Biochemist: An asparagine sits in a loop of our target, a thioltransferase from Nosematidae, flanked by a tyrosine and a phenylalanine. The binder facing it is an antibody Fv.

The target sequence is: MCFKLNLKTKVQKNIMSKLQELINQKTTFILTMDKCSDTVKGLEILNNHKVDYISIKKEENPELVEDIIREYNFKYYPTIFINGEFIGGDKELNLYLNNK

The starting design is: VH: EVQLLESGGGLVQPGGSLRLSCAASGFEFRTYAMSWVRQAPGKGLEWVSSIGAYGIGTYYADSVKGRFTISRDNSKNTLYLQMNSLRAEDTAVYYCARAKTRGPRVSHDFGVWGQGTTVTVSS VL: QAVLTQPASLSASPGASASLTCTLRSGYDVDDYFIYWYQQKPGSPPQYLLRYYTDSIKQQGSGVPSRFSGSKDASANAGILLISGLQSEDEADYYCMIEDEDDAVFGGGTKLTVL

Folding the sequences together gives this model.
């Protein structure tokens, strides 16, 4: 009984959260908020540095939002990951790309 | 083993200066935000200053703004606090603390603490 | 006009539960903040215990027993640290903290005595 539950738990652990999938795939993405000037700044920084990224709306992805807040204590937008690494917002992105 | 070791405390007269150091080991220093938290004798904890990973962003309590400067040298795995214009109320044990969470942005989930270094400001 | 107010002391018996409160000043809404909790034993640096935002958004510190838990009382505008099954080693000072933008703000601390 506990062995079957453990096997089910291991199988369920193979069903990764959206955040874990994005990290494991080393995805570059920006989590955007509607009507947010800092989101616009983040997009401009990415575009000016010719970084390939996907854009994900917070309003459409509540579980991803919760996972990011839980893991990183970061509830601000934009939220930016580069190659699966948590960067922060547009301010942190600018400093990271200019010091990389 | 993750370790933080503060040094540079001592006795100083009001108006004087001290530079505290925090030697870090056992982790990838540059990827964590670092902070100073102080505790006056018999009193509670008071956050003093934080610096982001990769040196991104510095932040100060109002009580120390303009007098204290936080910095880090990632090549030496060392955090610094330059304390100028010291006052009697700056007397405290100063703790170096590392965020539990990795990342460029400051985080105040102080998951690792040093043993502290004592600063005494007295005539 | 402290931002965070904690009672100075609290006593409880071994095996009982202690509920430590951290009240935010008017103008702060407890529902908007992570409430961080730290333990400090005499002669030692503080230790991170946990942070609590909601029941689904919370984090336990490494090695911190599950008998330590966080919650909120919105009607009192307060964060709560619950320590169940009190043990003598739980006797310590307990500090709450919030992040106010990029600043960390500590409460004054509660000395918990286990009698």
């Amino acid at each position: 009984m506990c062995f079957k539950l453990n096997l089910k738990t291991k199988v369920q652990k193979n069903i990764m959260s959206k955040l874990q999938e994005l990290i494991n795939q080393k995805t570059t993405f920006i989590l955007t908020m509607d009507k947010c000037s800092d989101t616009v700044k983040g997009l401009e920084i990415l575009n000016n540095h010719k970084v390939d990224y996907i854009s994900i709306k917070k309003e459409e992805n509540p579980e991803l939002v919760e996972d990011i807040i839980r893991e990183y204590n970061f509830k601000y937008y934009p939220t930016i990951f580069i190659n699966g690494e948590f960067i922060g917002g547009d301010k942190e992105l600018n400093l990271y790309l200019n010091n990389k | 083993e993750v370790q933080l070791l503060e040094s540079g405390g001592g006795l100083v007269q009001p108006g004087g200066s001290l530079r505290l150091s925090c030697a870090a080991s056992g982790f990838e220093f540059r990827t964590y935000a670092m902070s100073w938290v102080r505790q006056a004798p018999g009193k509670g904890l008071e956050w003093v200053s934080s610096i982001g990973a990769y040196g991104i962003g510095t932040y100060y309590a109002d009580s120390v703004k303009g007098r204290f400067t936080i910095s880090r040298d990632n090549s030496k795995n060392t955090l610094y606090l330059q304390m100028n214009s010291l006052r009697a109320e700056d007397t405290a044990v100063y703790y170096c603390a590392r965020a539990k969470t990795r990342g460029p942005r400051v985080s105040h989930d102080f998951g690792v603490w040093g043993q502290g270094t004592t600063v005494t400001v007295s005539s | 006009q402290a931002v965070l107010t904690q009672p100075a002391s609290l006593s409880a018996s071994p095996g009982a539960s202690a509920s430590l409160t951290c009240t935010l000043r008017s103008g702060y809404d407890v529902d908007d903040y992570f409430i961080y909790w730290y333990q400090q034993k005499p002669g030692s640096p503080p230790q991170y215990l946990l942070r609590y935002y909601t029941d689904s958004i919370k984090q336990q510190g490494s090695g911190v027993p599950s008998r330590f838990s966080g919650s909120k009382d919105a009607s009192a505008n307060a964060g709560i640290l619950l320590i169940s099954g009190l043990q003598s080693e739980d006797e310590a000072d307990y500090y709450c903290m919030i992040e106010d933008e990029d600043d960390a703000v500590f409460g004054g601390g509660t000395k918990l005595t286990v009698l």

How do they meet?

Structural biologist: All structures and binding outcomes here are computational estimates, and none has been measured. Numbering is sequential along each chain, with H: for heavy, L: for light and no prefix for the target.

That asparagine, N73, hydrogen-bonds to L:Y36 and L:E99 and touches L:F34. The light chain also covers the helix bearing E66, I69 and R70, while the heavy chain reaches Y72, F74, I87, E92 and L95. Each candidate is compared with its parent, the best design so far.

Biochemist: H:Y54, in CDR-H2, only grazes E85. Is H:Y54K a poorer binder than the starting design?

Structural biologist: Yes, it is predicted to be poorer, and it has no reliable pose. So faint an original contact does not explain the loss.

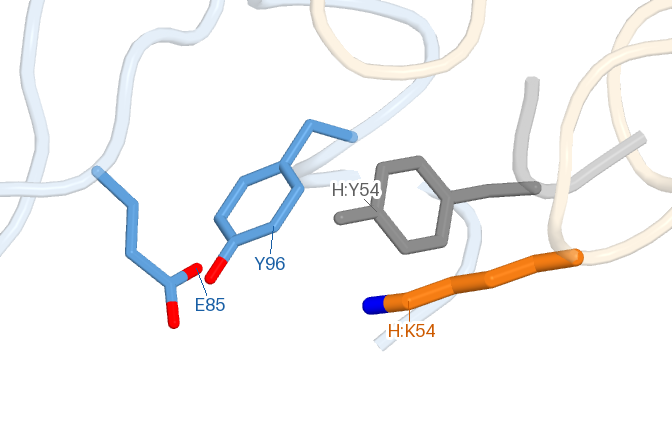
H:Y54K near E85 and Y96, with the old side chain gray, the new one orange and target residues blue. Only one of the repeated predictions is pictured each time, with dashes for its possible hydrogen bonds; only those that persist from model to model count as bonds in the text.

Biochemist: L:I57, in CDR-L2, rests against E66, I69 and R70. Does L:I57E give better affinity?

Structural biologist: No, predicted affinity is poorer, and the placement is uncertain. A carboxylate may be unwelcome beside acidic E66 and hydrophobic I69.

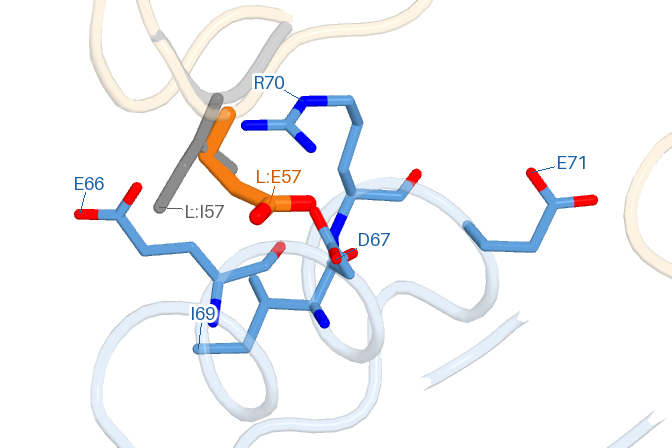
L:I57E overlaid on the parent's pose, beside E66, I69 and R70.

Biochemist: H:I56 in CDR-H2 contacts E92 and L95, and L:D32 in CDR-L1 brushes K75. I only have budget for improved binding. Does H:I56V/L:D32N qualify?

Structural biologist: It doesn't; computed binding is flat, so the parent stays. Both new residues keep the old contacts, as seems reasonable for conservative mutations.

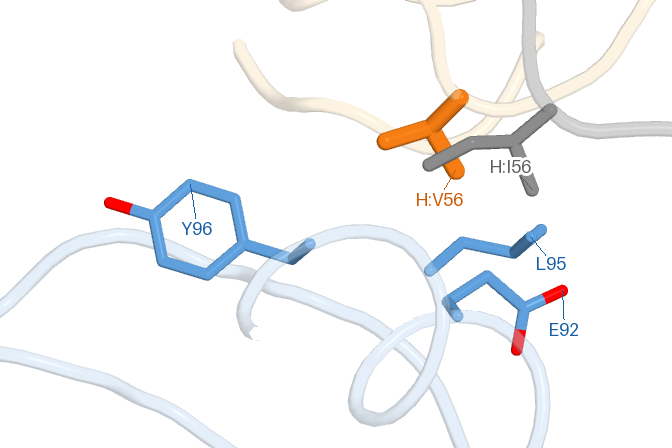
H:I56V with E92, L95 and Y96.

Biochemist: H:I56V/H:R105W pairs that valine with a change in CDR-H3, where the arginine lies against F74 and forms a salt bridge with E92. Does it bind more poorly, as my colleague thinks?

Structural biologist: No, it is predicted to bind far more strongly and becomes the parent. H:W105 nestles against N73, F74, F86 and E92, and its backbone hydrogen-bonds to that of I87. H:V56 keeps only L95, and H:P104 gains Y96. Since the valine brings no gain in the previous pairing, tryptophan is the likelier cause: covering an aromatic patch may be worth more than a salt bridge.

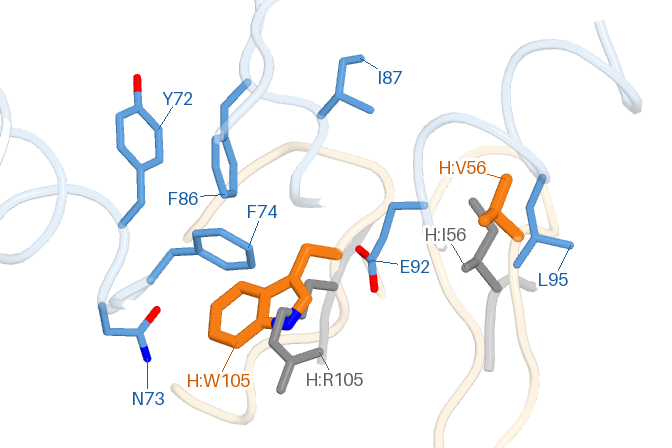
H:I56V/H:R105W among N73, F74, F86, I87, E92 and L95.

Biochemist: H:G57 lies just within reach of L95, and L:Y53 in CDR-L2 leans on K75. Is H:G57Y/L:Y53R a poorer binder than this parent?

Structural biologist: Yes, far poorer in the prediction, with no dependable pose. Arginine could repel K75, or tyrosine could crowd the glycine's space, but the effects cannot be separated.

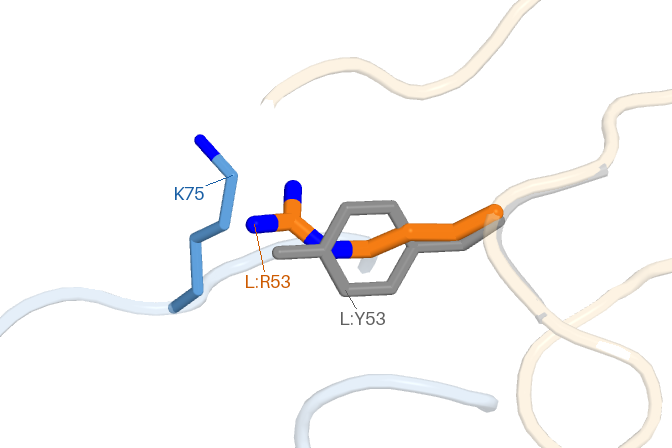
L:Y53R beside K75, superimposed on the parent's pose.

Biochemist: H:W105 covers F74 and F86, while L:F34 in CDR-L1 meets I69 and N73. Does H:W105P/L:F34W improve affinity?

Structural biologist: No, modelled affinity is much poorer, and no clear binding mode emerges. Proline lacks both the indole and a backbone NH, which plausibly hurts, though L:F34W may contribute.

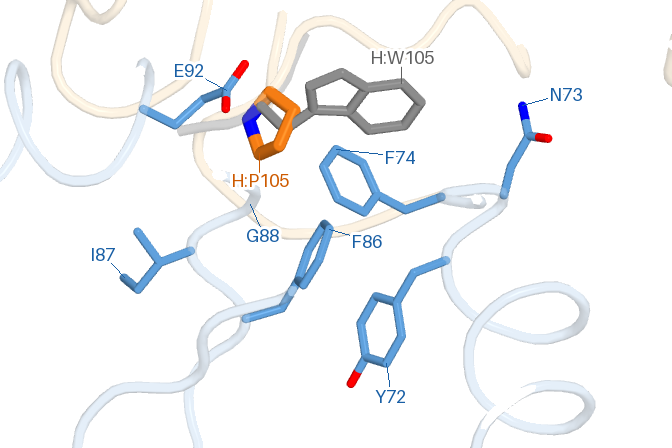
H:W105P with N73, F74, F86, I87 and E92.

Biochemist: Framework residue L:R51 hydrogen-bonds to the backbones of R70 and E71 and touches N73. Does L:R51K earn a place in my budget?

Structural biologist: It doesn't; predicted binding goes down. Lysine keeps the R70 bond and adds one to N73, but loses E71. Arginine's broad guanidinium probably bridges the carbonyls at this helix end better than a single amine.

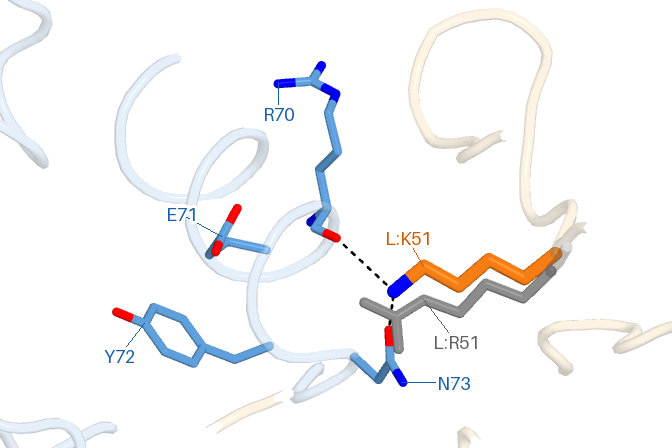
L:R51K beside R70, E71, Y72 and N73.

Biochemist: L:I57 still lies against E66, I69 and R70. My colleague expects L:I57A to weaken binding. Do you agree?

Structural biologist: No, computed binding is stronger, and this becomes the parent. Alanine touches only R70, but L:Y53 now reaches I69 and H:S107 hydrogen-bonds to N73. Less bulk may let the surrounding loops settle against the target.

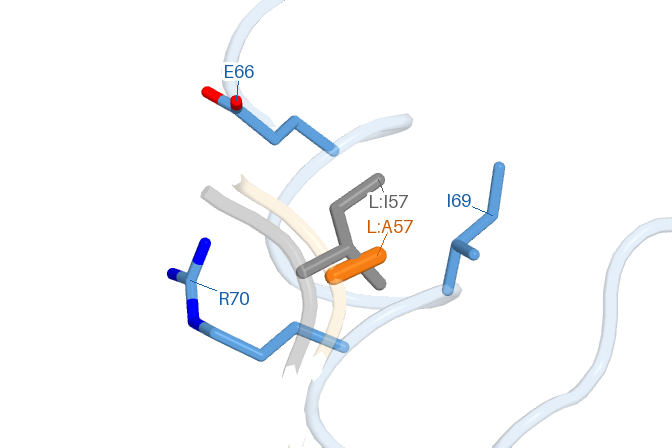
L:I57A facing E66, I69 and R70.

Biochemist: H:T58 has no lasting target contact, whereas H:T101 in CDR-H3 touches Y72 and F86 and hydrogen-bonds to N73. Is H:T58I/H:T101V a poorer binder?

Structural biologist: Yes, it is predicted to be much poorer, without a trustworthy pose. Valine has threonine's shape but no hydroxyl, so losing the N73 bond is a plausible cause. H:T58I cannot be ruled out.

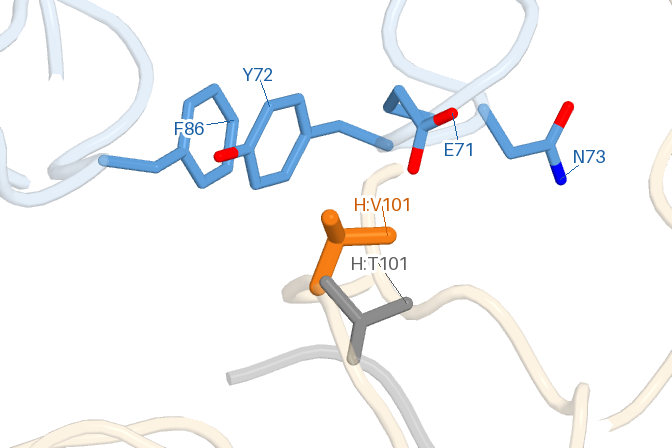
H:T101V near Y72, N73 and F86.

Biochemist: H:P104, also in CDR-H3, sits against I87 and Y96. Does H:P104W give better affinity?

Structural biologist: No, expected affinity is poorer. Tryptophan keeps those contacts and adds L95, but H:Y54 loses a contact with Y96 and H:S107 its bond to N73. The large ring seems to fit at its neighbours' expense.

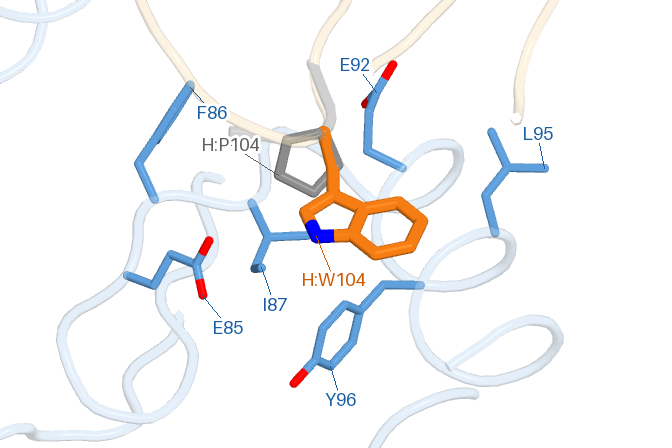
H:P104W with I87, L95 and Y96.

Biochemist: H:P104Y/H:W105Y replaces both that proline and the tryptophan over the aromatic patch. Does it qualify as an improvement?

Structural biologist: It doesn't; modelled binding drops sharply. H:Y104 retains I87 and Y96. H:Y105 keeps F74, F86 and the backbone bond to I87, but loses N73 and E92. The same H:Y54 and H:S107 contacts disappear again. Tyrosine may span too little at H:105 while a ring fits awkwardly at H:104.

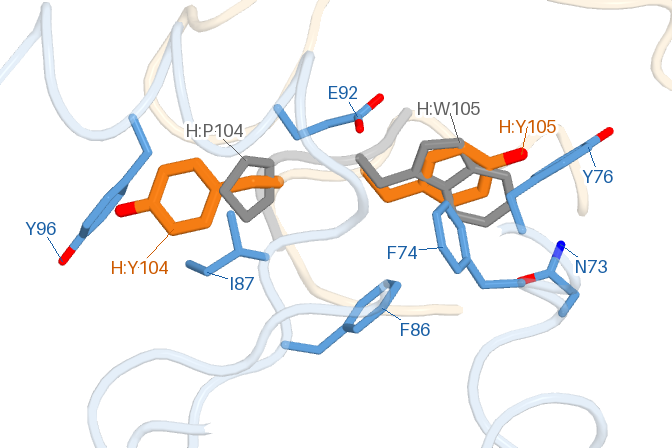
H:P104Y/H:W105Y among N73, F74, F86, I87, E92 and Y96.

Biochemist: H:P104I/H:G111D changes the proline on I87 and Y96, plus a CDR-H3 glycine with no persistent target contact. Is my colleague right to expect poorer binding?

Structural biologist: No, it is predicted to bind more strongly and is the new parent. H:I104 contacts I87, E92 and Y96 and forms main-chain hydrogen bonds with F86 and I87, although H:Y54 leaves Y96 and H:T101 leaves F86. Replacing proline frees a backbone NH, and isoleucine may suit pairing with this strand better than the aromatics do. H:D111 makes no steady contact, but could help indirectly.

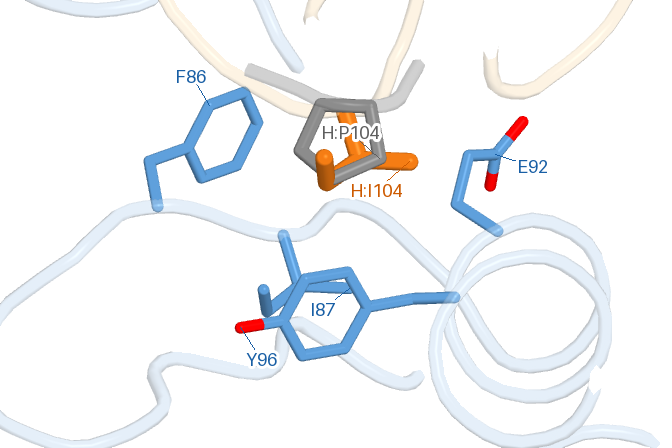
H:P104I alongside F86, I87, E92 and Y96.

Biochemist: In this parent H:Y54 has no stable partner on the target, and L:A57 touches I69 and R70. Is H:Y54S/L:A57Q a poorer binder?

Structural biologist: Yes, far poorer by prediction, and its pose is unresolved. Glutamine may restore unwanted bulk against the helix, though losing the tyrosine could also matter, as H:Y54K suggests.

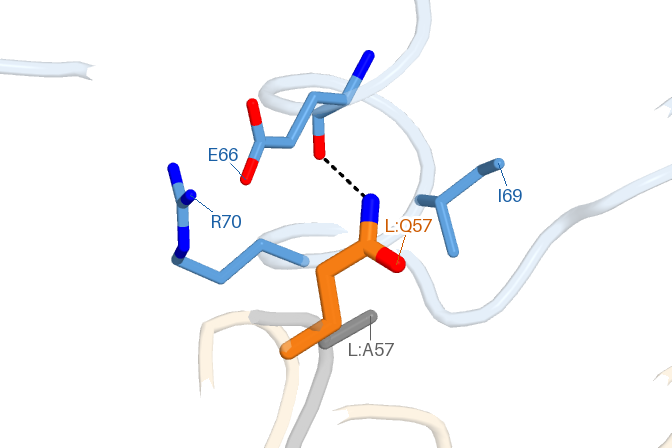
L:A57Q next to E66, I69 and R70.

Biochemist: L:F34 still meets I69 and N73. Does L:F34W alone give better affinity?

Structural biologist: No, computed affinity is much poorer. Tryptophan keeps both contacts and adds R70, and L:E99 gains a bond to N73, while L:A57 loses I69. Crowding is possible, but the contacts do not explain so large a drop.

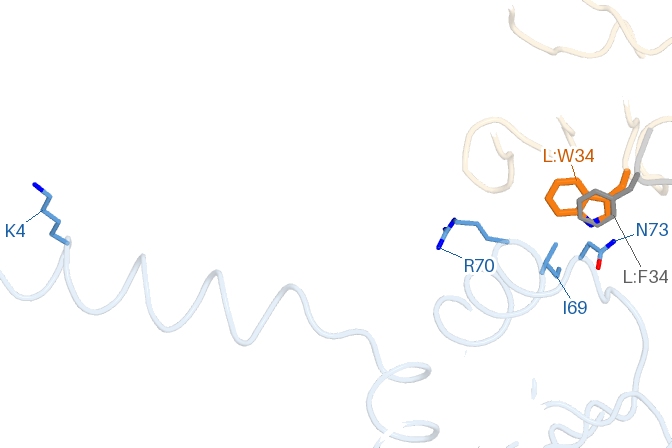
L:F34W with K4, I69, R70 and N73.

Biochemist: H:S107, in CDR-H3, now only skims N73. Is H:S107Y worth my budget?

Structural biologist: It isn't; predicted binding falls steeply, with no convincing pose. There is probably too little room beside N73 for a ring.

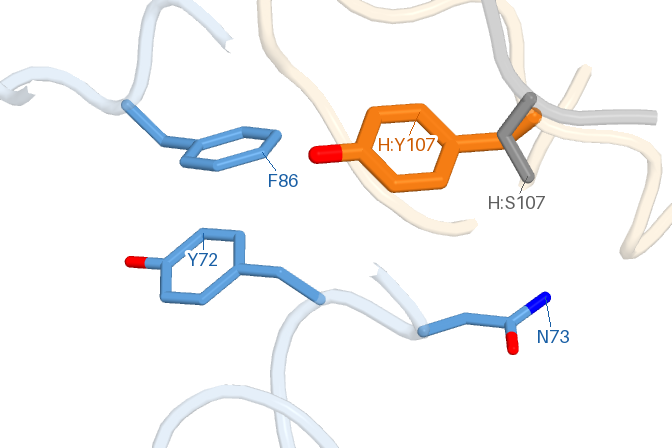
H:S107Y near Y72, N73 and F86.

Biochemist: H:T101 touches Y72 and bonds to N73, and L:A57 rests on I69 and R70. My colleague thinks H:T101N/L:A57R binds more poorly. What is your opinion?

Structural biologist: The prediction backs your colleague by a wide margin, and offers no reliable placement. Arginine may overfill the alanine's space, and asparagine may misplace the bond to N73; neither is isolated here.

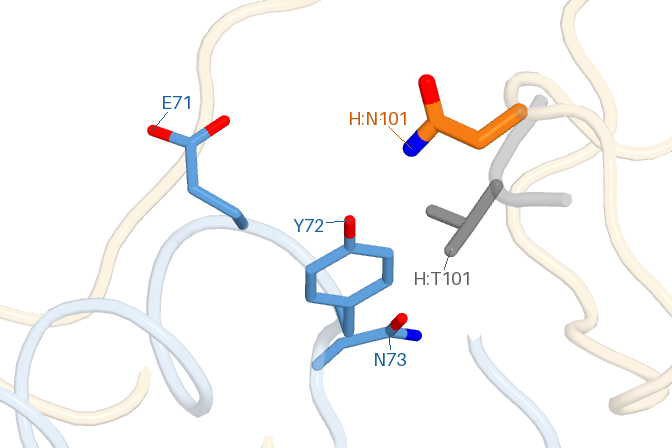
H:T101N laid onto the parent's pose, near E71, Y72 and N73.

Biochemist: H:I104 pairs with the backbone of F86 and I87, and H:S107 lightly touches N73. Is H:I104P/H:S107N a poorer binder?

Structural biologist: Yes, it is modelled as far poorer. H:N107 hydrogen-bonds to N73 and the Y72 backbone, and H:Y54 regains Y96. Proline touches I87 and E92 but loses the strand pairing. That loss may outweigh the gains, or the asparagine may itself strain the loop.

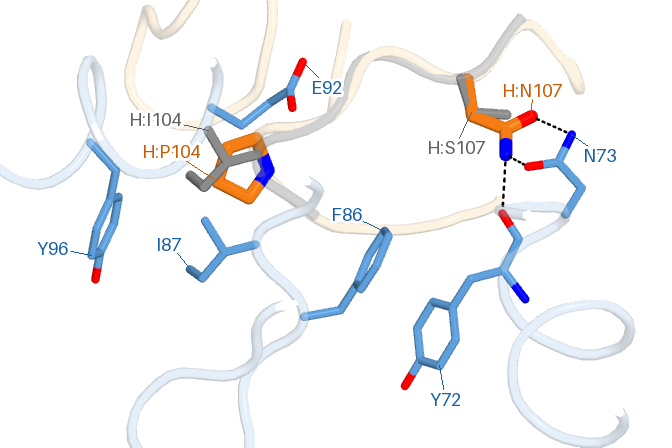
H:I104P/H:S107N among Y72, N73, F86, I87, E92 and Y96.

Biochemist: Which design comes out best overall?

Structural biologist: The one carrying H:I56V/H:P104I/H:R105W/H:G111D/L:I57A. It is predicted to bind far better than the start, with a confidently modelled interface.

Its sequence is: VH: EVQLLESGGGLVQPGGSLRLSCAASGFEFRTYAMSWVRQAPGKGLEWVSSIGAYGVGTYYADSVKGRFTISRDNSKNTLYLQMNSLRAEDTAVYYCARAKTRGIWVSHDFDVWGQGTTVTVSS VL: QAVLTQPASLSASPGASASLTCTLRSGYDVDDYFIYWYQQKPGSPPQYLLRYYTDSAKQQGSGVPSRFSGSKDASANAGILLISGLQSEDEADYYCMIEDEDDAVFGGGTKLTVL

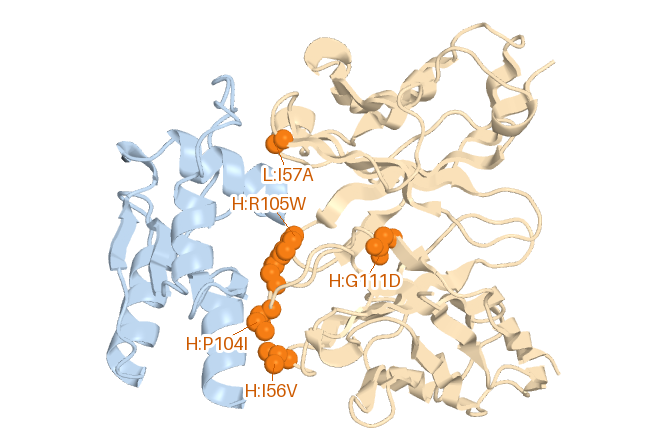
The whole final complex, with the target pale blue, the binder pale orange and side chains that differ from the start as orange spheres.

Biochemist: So what does this target want from a binder?

Structural biologist: The predictions favor a CDR-H3 that pairs its backbone with the F86 and I87 strand and covers the nearby hydrophobic surface. That suggests tryptophan at H:105 over F74 and F86, and a branched aliphatic residue at H:104 against I87 and Y96, though each arrives with a second mutation. Valine at H:56 suffices for L95.

Around N73, they favor hydrogen bonds from H:T101, L:Y36 and L:R51, with that arginine also holding the R70 backbone. Along the helix, they favor phenylalanine at L:34 and a small residue at L:57, with L:Y53 lying against I69 and K75. At the edge, L:D102 forms a salt bridge with K91 but sits near the like charge of E92, and no candidate probes it.

They disfavor glutamate at L:57, lysine at L:51 or H:54, tryptophan at L:34 or H:104, and tyrosine at H:107. Extra contacts alone do not ensure better predicted binding: a large ring appears to pay over the aromatic patch, while the neighbouring positions seem to need a closer fit.